Engineer: The target is a MarR family transcriptional regulator from Martelella.

Target sequence: MSAAAVTLFDKPAVAAPRSALTAAQREALRHVHTYRRHRNTLTGGWYLGPKFFKRATIAALVREGLVRREKNTIAGKDYRLELTMAGIMALEKLEKPDAR

Starting nanobody, numbered sequentially along the chain: QVQLVESGGGLVQAGDSLRLSCAASGRTDDILFLGWFRQAPGKERERVASILPRRNVTDYADSVKGRFTISRDNAKRTLYLQMNTLKPEDTAVYYCAAIDYSNRSYWGQGTQVTVSS

Analyst: Every structure and binding outcome here is computed, and none is measured.

Engineer: The first trial makes V57F and I99L in the nanobody. What happens?

Analyst: Predicted affinity rises, and this becomes the running best. In CDR2, V57 touches the target's I88, while the larger F57 also reaches M85, plausibly covering more of a hydrophobic patch. In CDR3, L99 rests against the target's F9 as isoleucine did. The binder's S105 joins it there, and its R54 gains a salt bridge to the target's E92. Neither change can be credited alone.

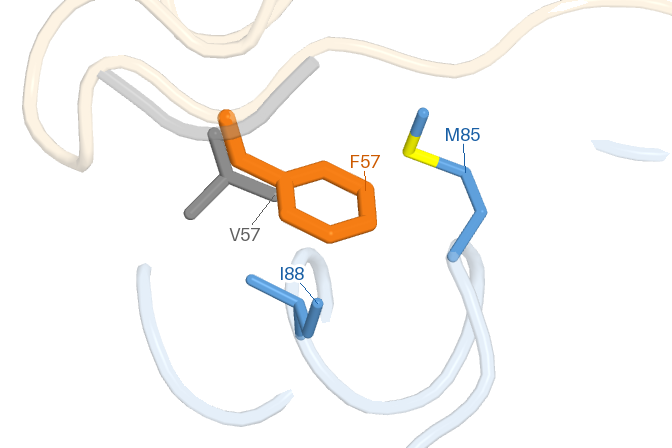
V57F beside the target's M85 and I88, with the old side chain gray, the new one orange and target residues blue. These views use one predicted model apiece and draw its polar contacts as dashes; the text goes by what most predictions agree on, which may be fewer bonds.

Engineer: With those kept, what about L99E and S105T, both in CDR3?

Analyst: The variant scores far below the running best. Both positions still touch the target's F9, and E99 forms a salt bridge with its K93. The binder's N103 shifts its backbone hydrogen bond from the target's F9 to A15. A carboxylate against an aromatic ring may cost more than the bridge repays, though T105 could contribute.

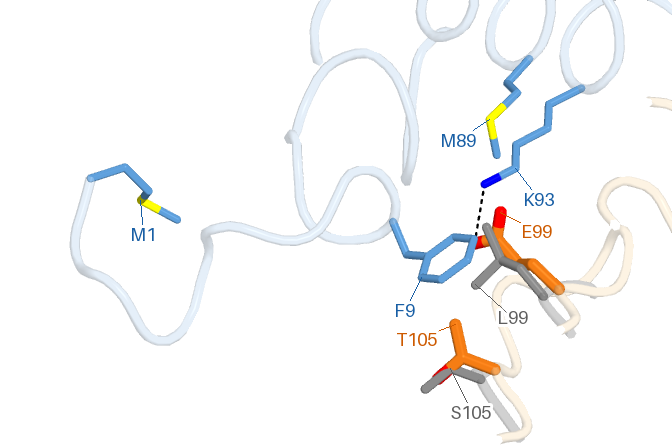
L99E and S105T with the target's M1, F9, M89 and K93.

Engineer: And L99E paired with F33Y in CDR1?

Analyst: That is a poorer predicted binder than the running best. Y33 extends phenylalanine's contacts with the target's F9 and M89 to L8 and M85. E99 bridges to the target's K93 again, but leaves F9 to touch L8 and hydrogen-bond to its backbone. The binder's N103 and S105 also lose their F9 contacts. Both changes add polarity to a greasy area, which may offset the new contacts.

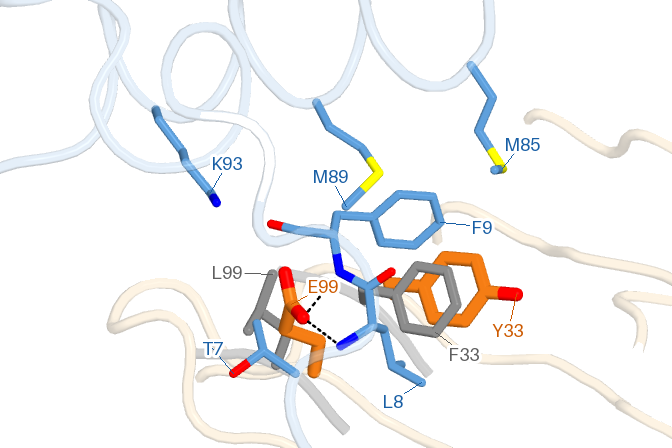
F33Y and L99E among the target's T7, L8, F9, M85, M89 and K93.

Engineer: How do F33W and F57Y fare?

Analyst: They underperform the running best in silico. W33 spreads over the target's L8, F9, M85 and M89, and Y57 keeps the contacts with M85 and I88. The binder's S105 and framework F37 come away from the target's F9. That loss or the added hydroxyl might matter, but the trial cannot separate the changes.

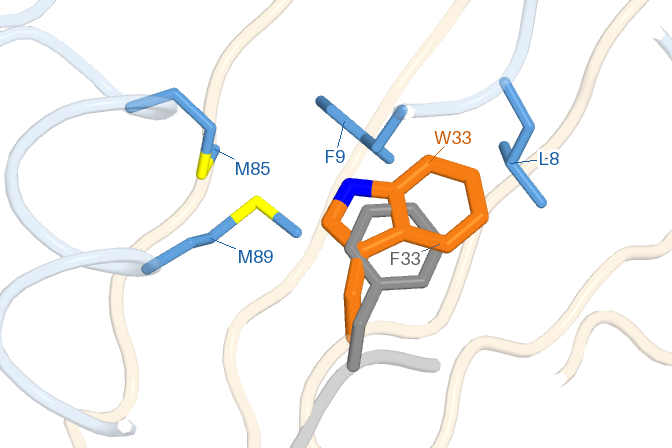
F33W with the target's L8, F9, M85 and M89.

Engineer: Next, L32V in CDR1 and Y101L in CDR3?

Analyst: The pair is predicted to bind far worse than the running best, with no reliable placement on the target. Beforehand, L32 lies against the target's M89, E92 and K93, while Y101 hydrogen-bonds to E92 and leans on E92, K93 and K96. Valine is shorter and leucine lacks the ring and hydroxyl, so both may weaken the hold on one stretch of helix.

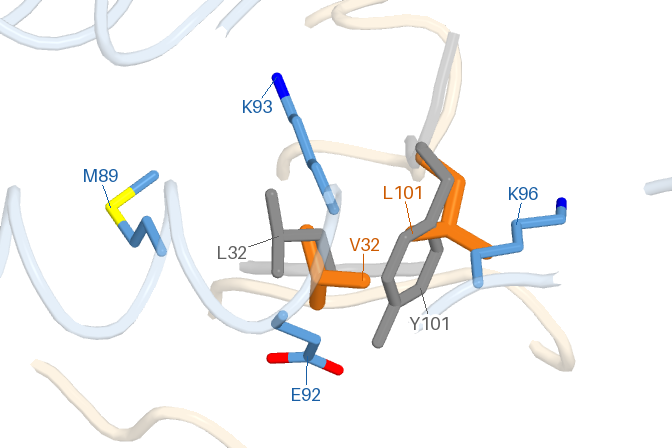
Y101L and L32V near the target's M89, E92, K93 and K96.

Engineer: What does R54H in CDR2 do alongside L99E?

Analyst: Predicted affinity falls far below that of the running best. Histidine, shorter and mostly neutral, only grazes the target's E92, where arginine made a salt bridge. E99 sits against the target's F9 and pairs with K93, while the binder's D30 loses its bridge to K96. L99E has now accompanied a setback with different partners, which makes it suspect without isolating it.

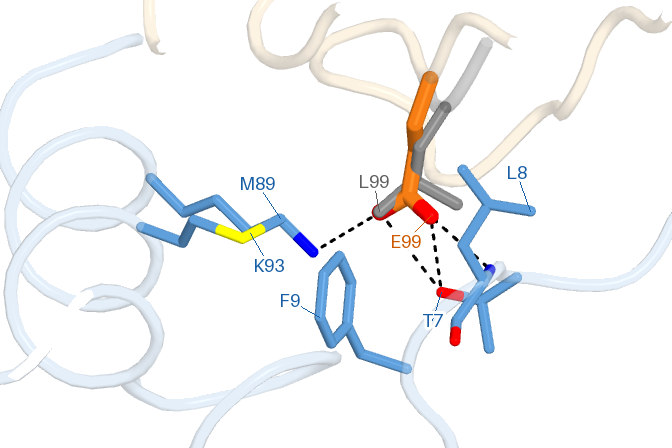
L99E with the target's T7, L8, F9, M89 and K93.

Engineer: Suppose the changes are L52I in CDR2 and Y101P.

Analyst: That design scores below the running best. I52 keeps the target's M85 and I88 but trades M89 for E92. Proline gives up tyrosine's hydrogen bond and packing, retaining only a faint touch on the target's K93. That seems the likelier cost, even though the binder's R54 gains a bridge to the target's E95.

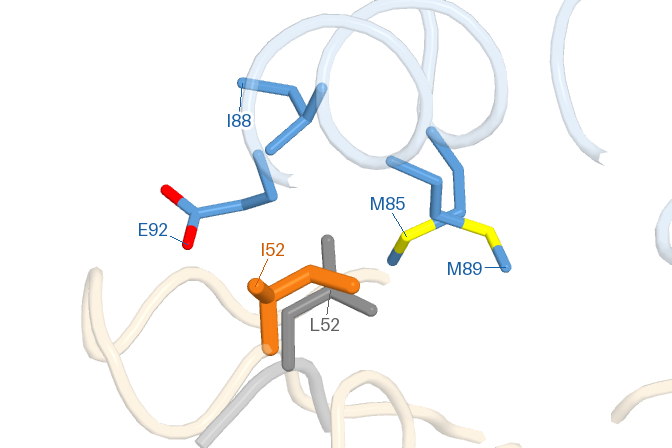
L52I beside the target's M85, I88, M89 and E92.

Engineer: What about R55P in CDR2 with Y101R?

Analyst: It is a far poorer predicted binder than the running best, and its binding position is uncertain. R55 had hydrogen-bonded to the target's H33, touched I88 and bridged to E92 and E95. Proline offers neither the charge nor the reach, and constrains the loop. Arginine at 101 could also be unwelcome near the target's K93 and K96.

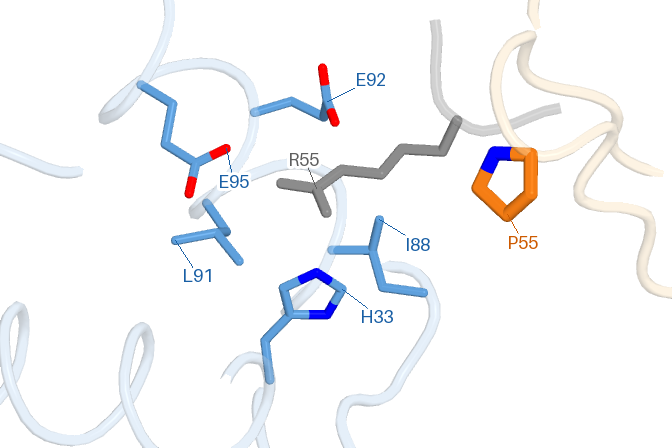
R55P, laid onto the earlier design's pose, with the target's H33, I88, L91, E92 and E95.

Engineer: And Y101W with N103S?

Analyst: The variant underperforms the running best in silico by a wide margin. W101 still covers the target's E92 and K96, but loses the hydrogen bond to E92 and the contact with K93. S103 keeps a hydrogen bond to the target's K93, yet no longer reaches A15 or the F9 backbone. A bigger ring apparently does not make up for these losses.

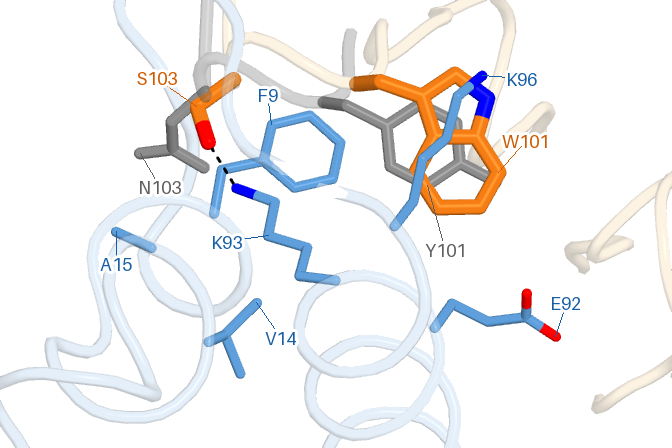
Y101W and N103S with the target's F9, V14, A15, E92, K93 and K96.

Engineer: How about Y101D and S102E?

Analyst: They score far below the running best. D101 forms a salt bridge with the target's K96 but abandons E92 and K93, and position 102 makes no lasting contact before or after. The binder's R54 loses its bridge to the target's E92 and lies near the like-charged K96. The new ion pair seems a poor exchange for tyrosine's broad coverage.

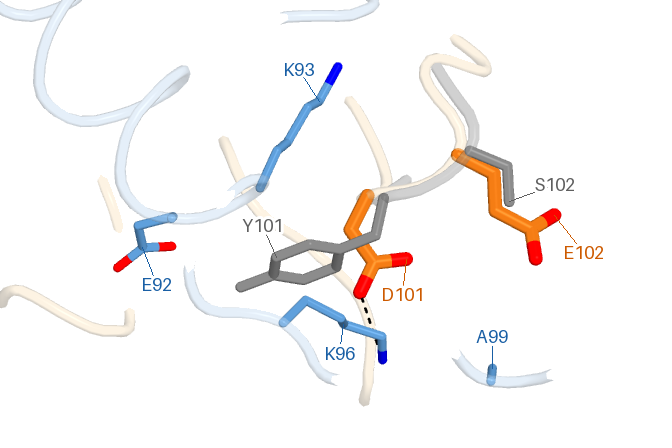
Y101D and S102E near the target's E92, K93, K96 and A99.

Engineer: What follows from L99V and N103G?

Analyst: Predicted affinity falls sharply relative to the running best. V99 still meets the target's F9, though the binder's S105 no longer does. Glycine drops asparagine's hydrogen bonds to the target's F9 and K93 and its contact with A15, leaving just a brush with K93. Both side chains shrink, which may loosen CDR3 against the target.

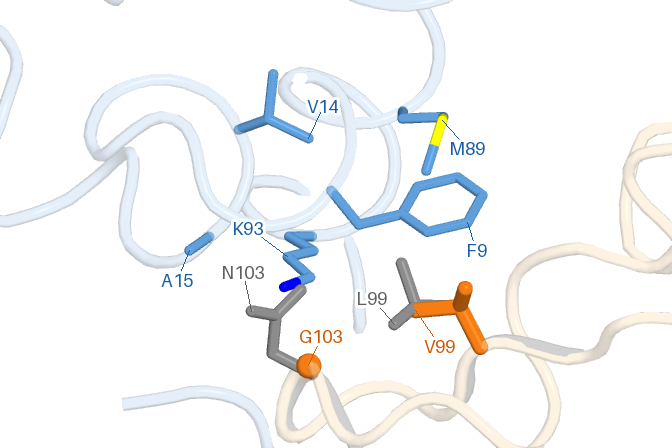
N103G and L99V with the target's F9, V14, A15, M89 and K93.

Engineer: And L32F, with L99I restoring the starting isoleucine?

Analyst: This is predicted to bind much worse than the running best. F32 touches the target's M89, E92 and K93 as leucine does, and I99 stays on F9. The binder's N103 and S105 lose their contacts with the target's F9. A rigid ring may fit poorly at 32, but the contacts don't explain so large a drop.

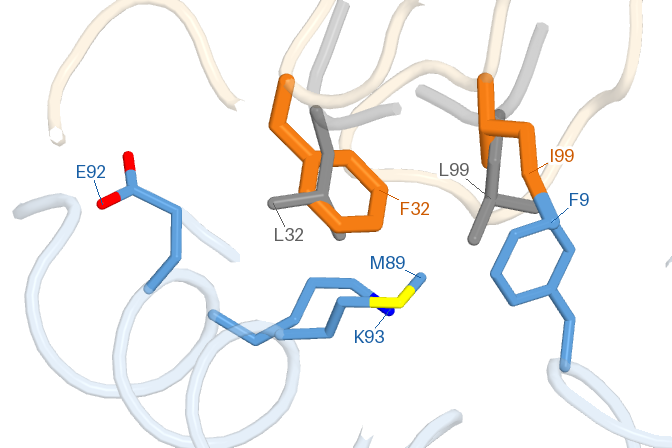
L32F and L99I beside the target's F9, M89, E92 and K93.

Engineer: What happens with L32M and L52V?

Analyst: The design outperforms the running best in silico and replaces it. M32 keeps the target's M89, E92 and K93, perhaps fitting better because it is long and flexible. V52 holds the target's M85 and I88 and swaps M89 for E92. The binder's F33 and R47 gain contact with the target's M85, and its R55 with L91, suggesting the pair lets neighbors settle in. The binder's D30 bridge and N103 backbone hydrogen bond disappear, so neither looks essential.

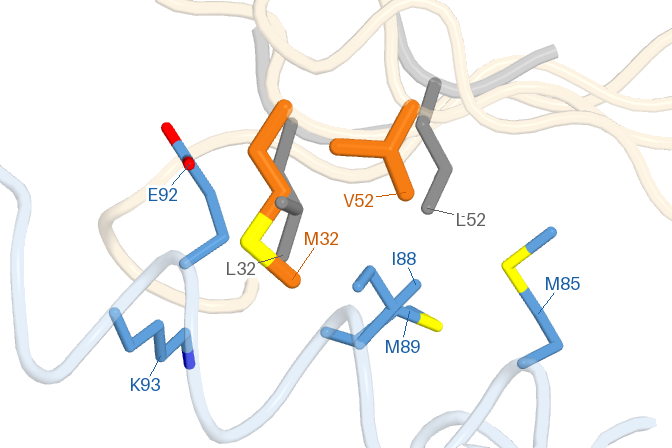
L52V and L32M with the target's M85, I88, M89, E92 and K93.

Engineer: From that design, what do F33P and V52E do?

Analyst: Predicted affinity falls steeply, and no trustworthy complex emerges. Proline removes the ring that spans the target's L8, F9, M85 and M89. Glutamate puts a negative charge where valine meets the target's M85, I88 and acidic E92. Either could plausibly disrupt the hydrophobic center.

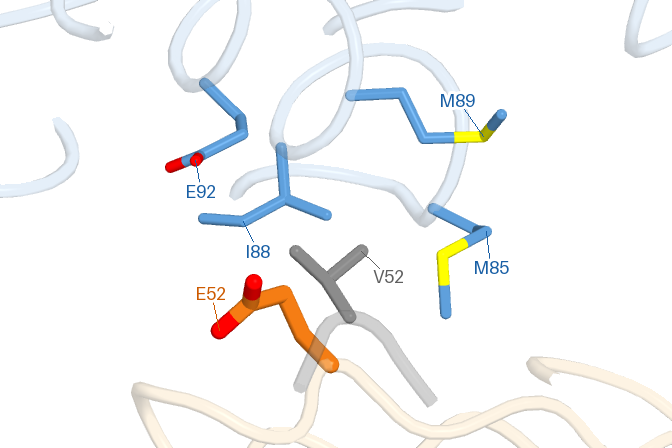
V52E, laid onto the earlier design's pose, with the target's M85, I88, M89 and E92.

Engineer: And F33W together with R55K?

Analyst: This is a better predicted binder, and it becomes the running best. W33 covers the same target residues as phenylalanine with a larger ring. K55 loses the hydrogen bond to the target's H33 but keeps the bridges to E92 and E95 and the packing on I88 and L91. The binder's F57 also reaches the target's T84. F33W fared worse with F57Y on an earlier design, so either its value depends on its surroundings or its partners drive the outcomes.

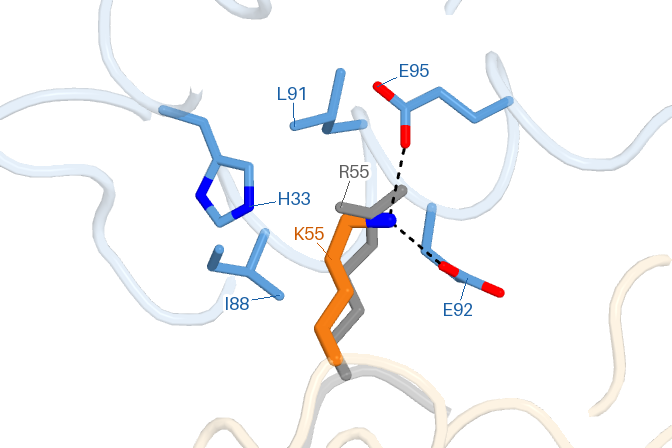
R55K among the target's H33, I88, L91, E92 and E95.

Engineer: With both kept, what about W33F and D59I in CDR2?

Analyst: The variant scores below the running best. F33 touches the same target residues as tryptophan, and I59 adds the target's T84 to aspartate's contact with M85. However, the binder's V52 loses the target's M85 and I88, and its F37 loses F9. This fits a benefit from tryptophan, though D59I could equally be responsible.

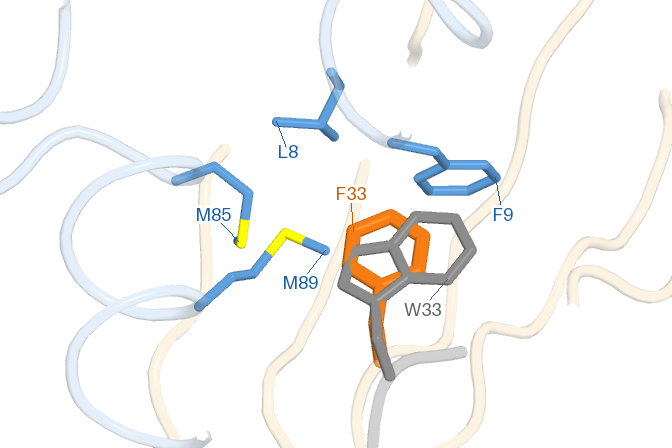
W33F with the target's L8, F9, M85 and M89.

Engineer: Which design is best overall?

Analyst: The one carrying L32M, F33W, L52V, R55K, V57F and I99L. It is predicted to bind far better than the start, with a confidently modelled interface.

Final sequence: QVQLVESGGGLVQAGDSLRLSCAASGRTDDIMWLGWFRQAPGKERERVASIVPRKNFTDYADSVKGRFTISRDNAKRTLYLQMNTLKPEDTAVYYCAALDYSNRSYWGQGTQVTVSS

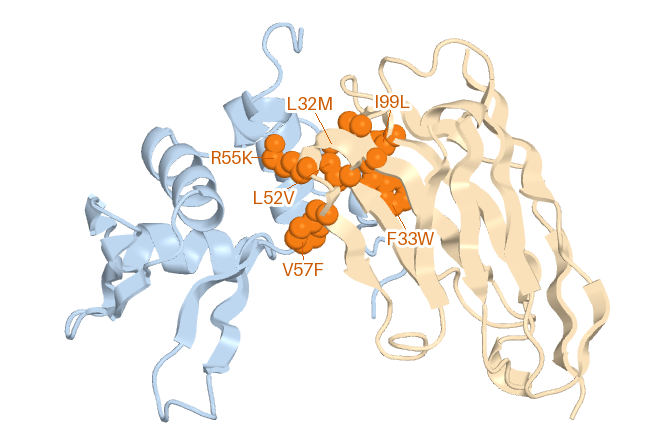
The final complex, with the target pale blue, the binder pale orange and side chains that differ from the start as orange spheres.

Engineer: What does this target want from a binder?

Analyst: The predictions favor nonpolar cover for the target's L8, F9, M85, I88 and M89. On the binder, that means a large aromatic at 33, phenylalanine at 57, a compact valine at 52, flexible methionine at 32 and leucine at 99. They also favor long positive side chains at the binder's 54 and 55, facing the target's E92 and E95. The binder's Y101 offers a ring and a hydrogen bond along the target's E92, K93 and K96, while its N103 links F9, A15 and K93.

They disfavor designs with acids at binder positions 52 or 99, proline at 33 or 55, a smaller residue at 103, or any tested replacement of Y101. Since changes came in pairs, these preferences are inferences, but a new salt bridge repeatedly fails to rescue a design that disturbs the packing.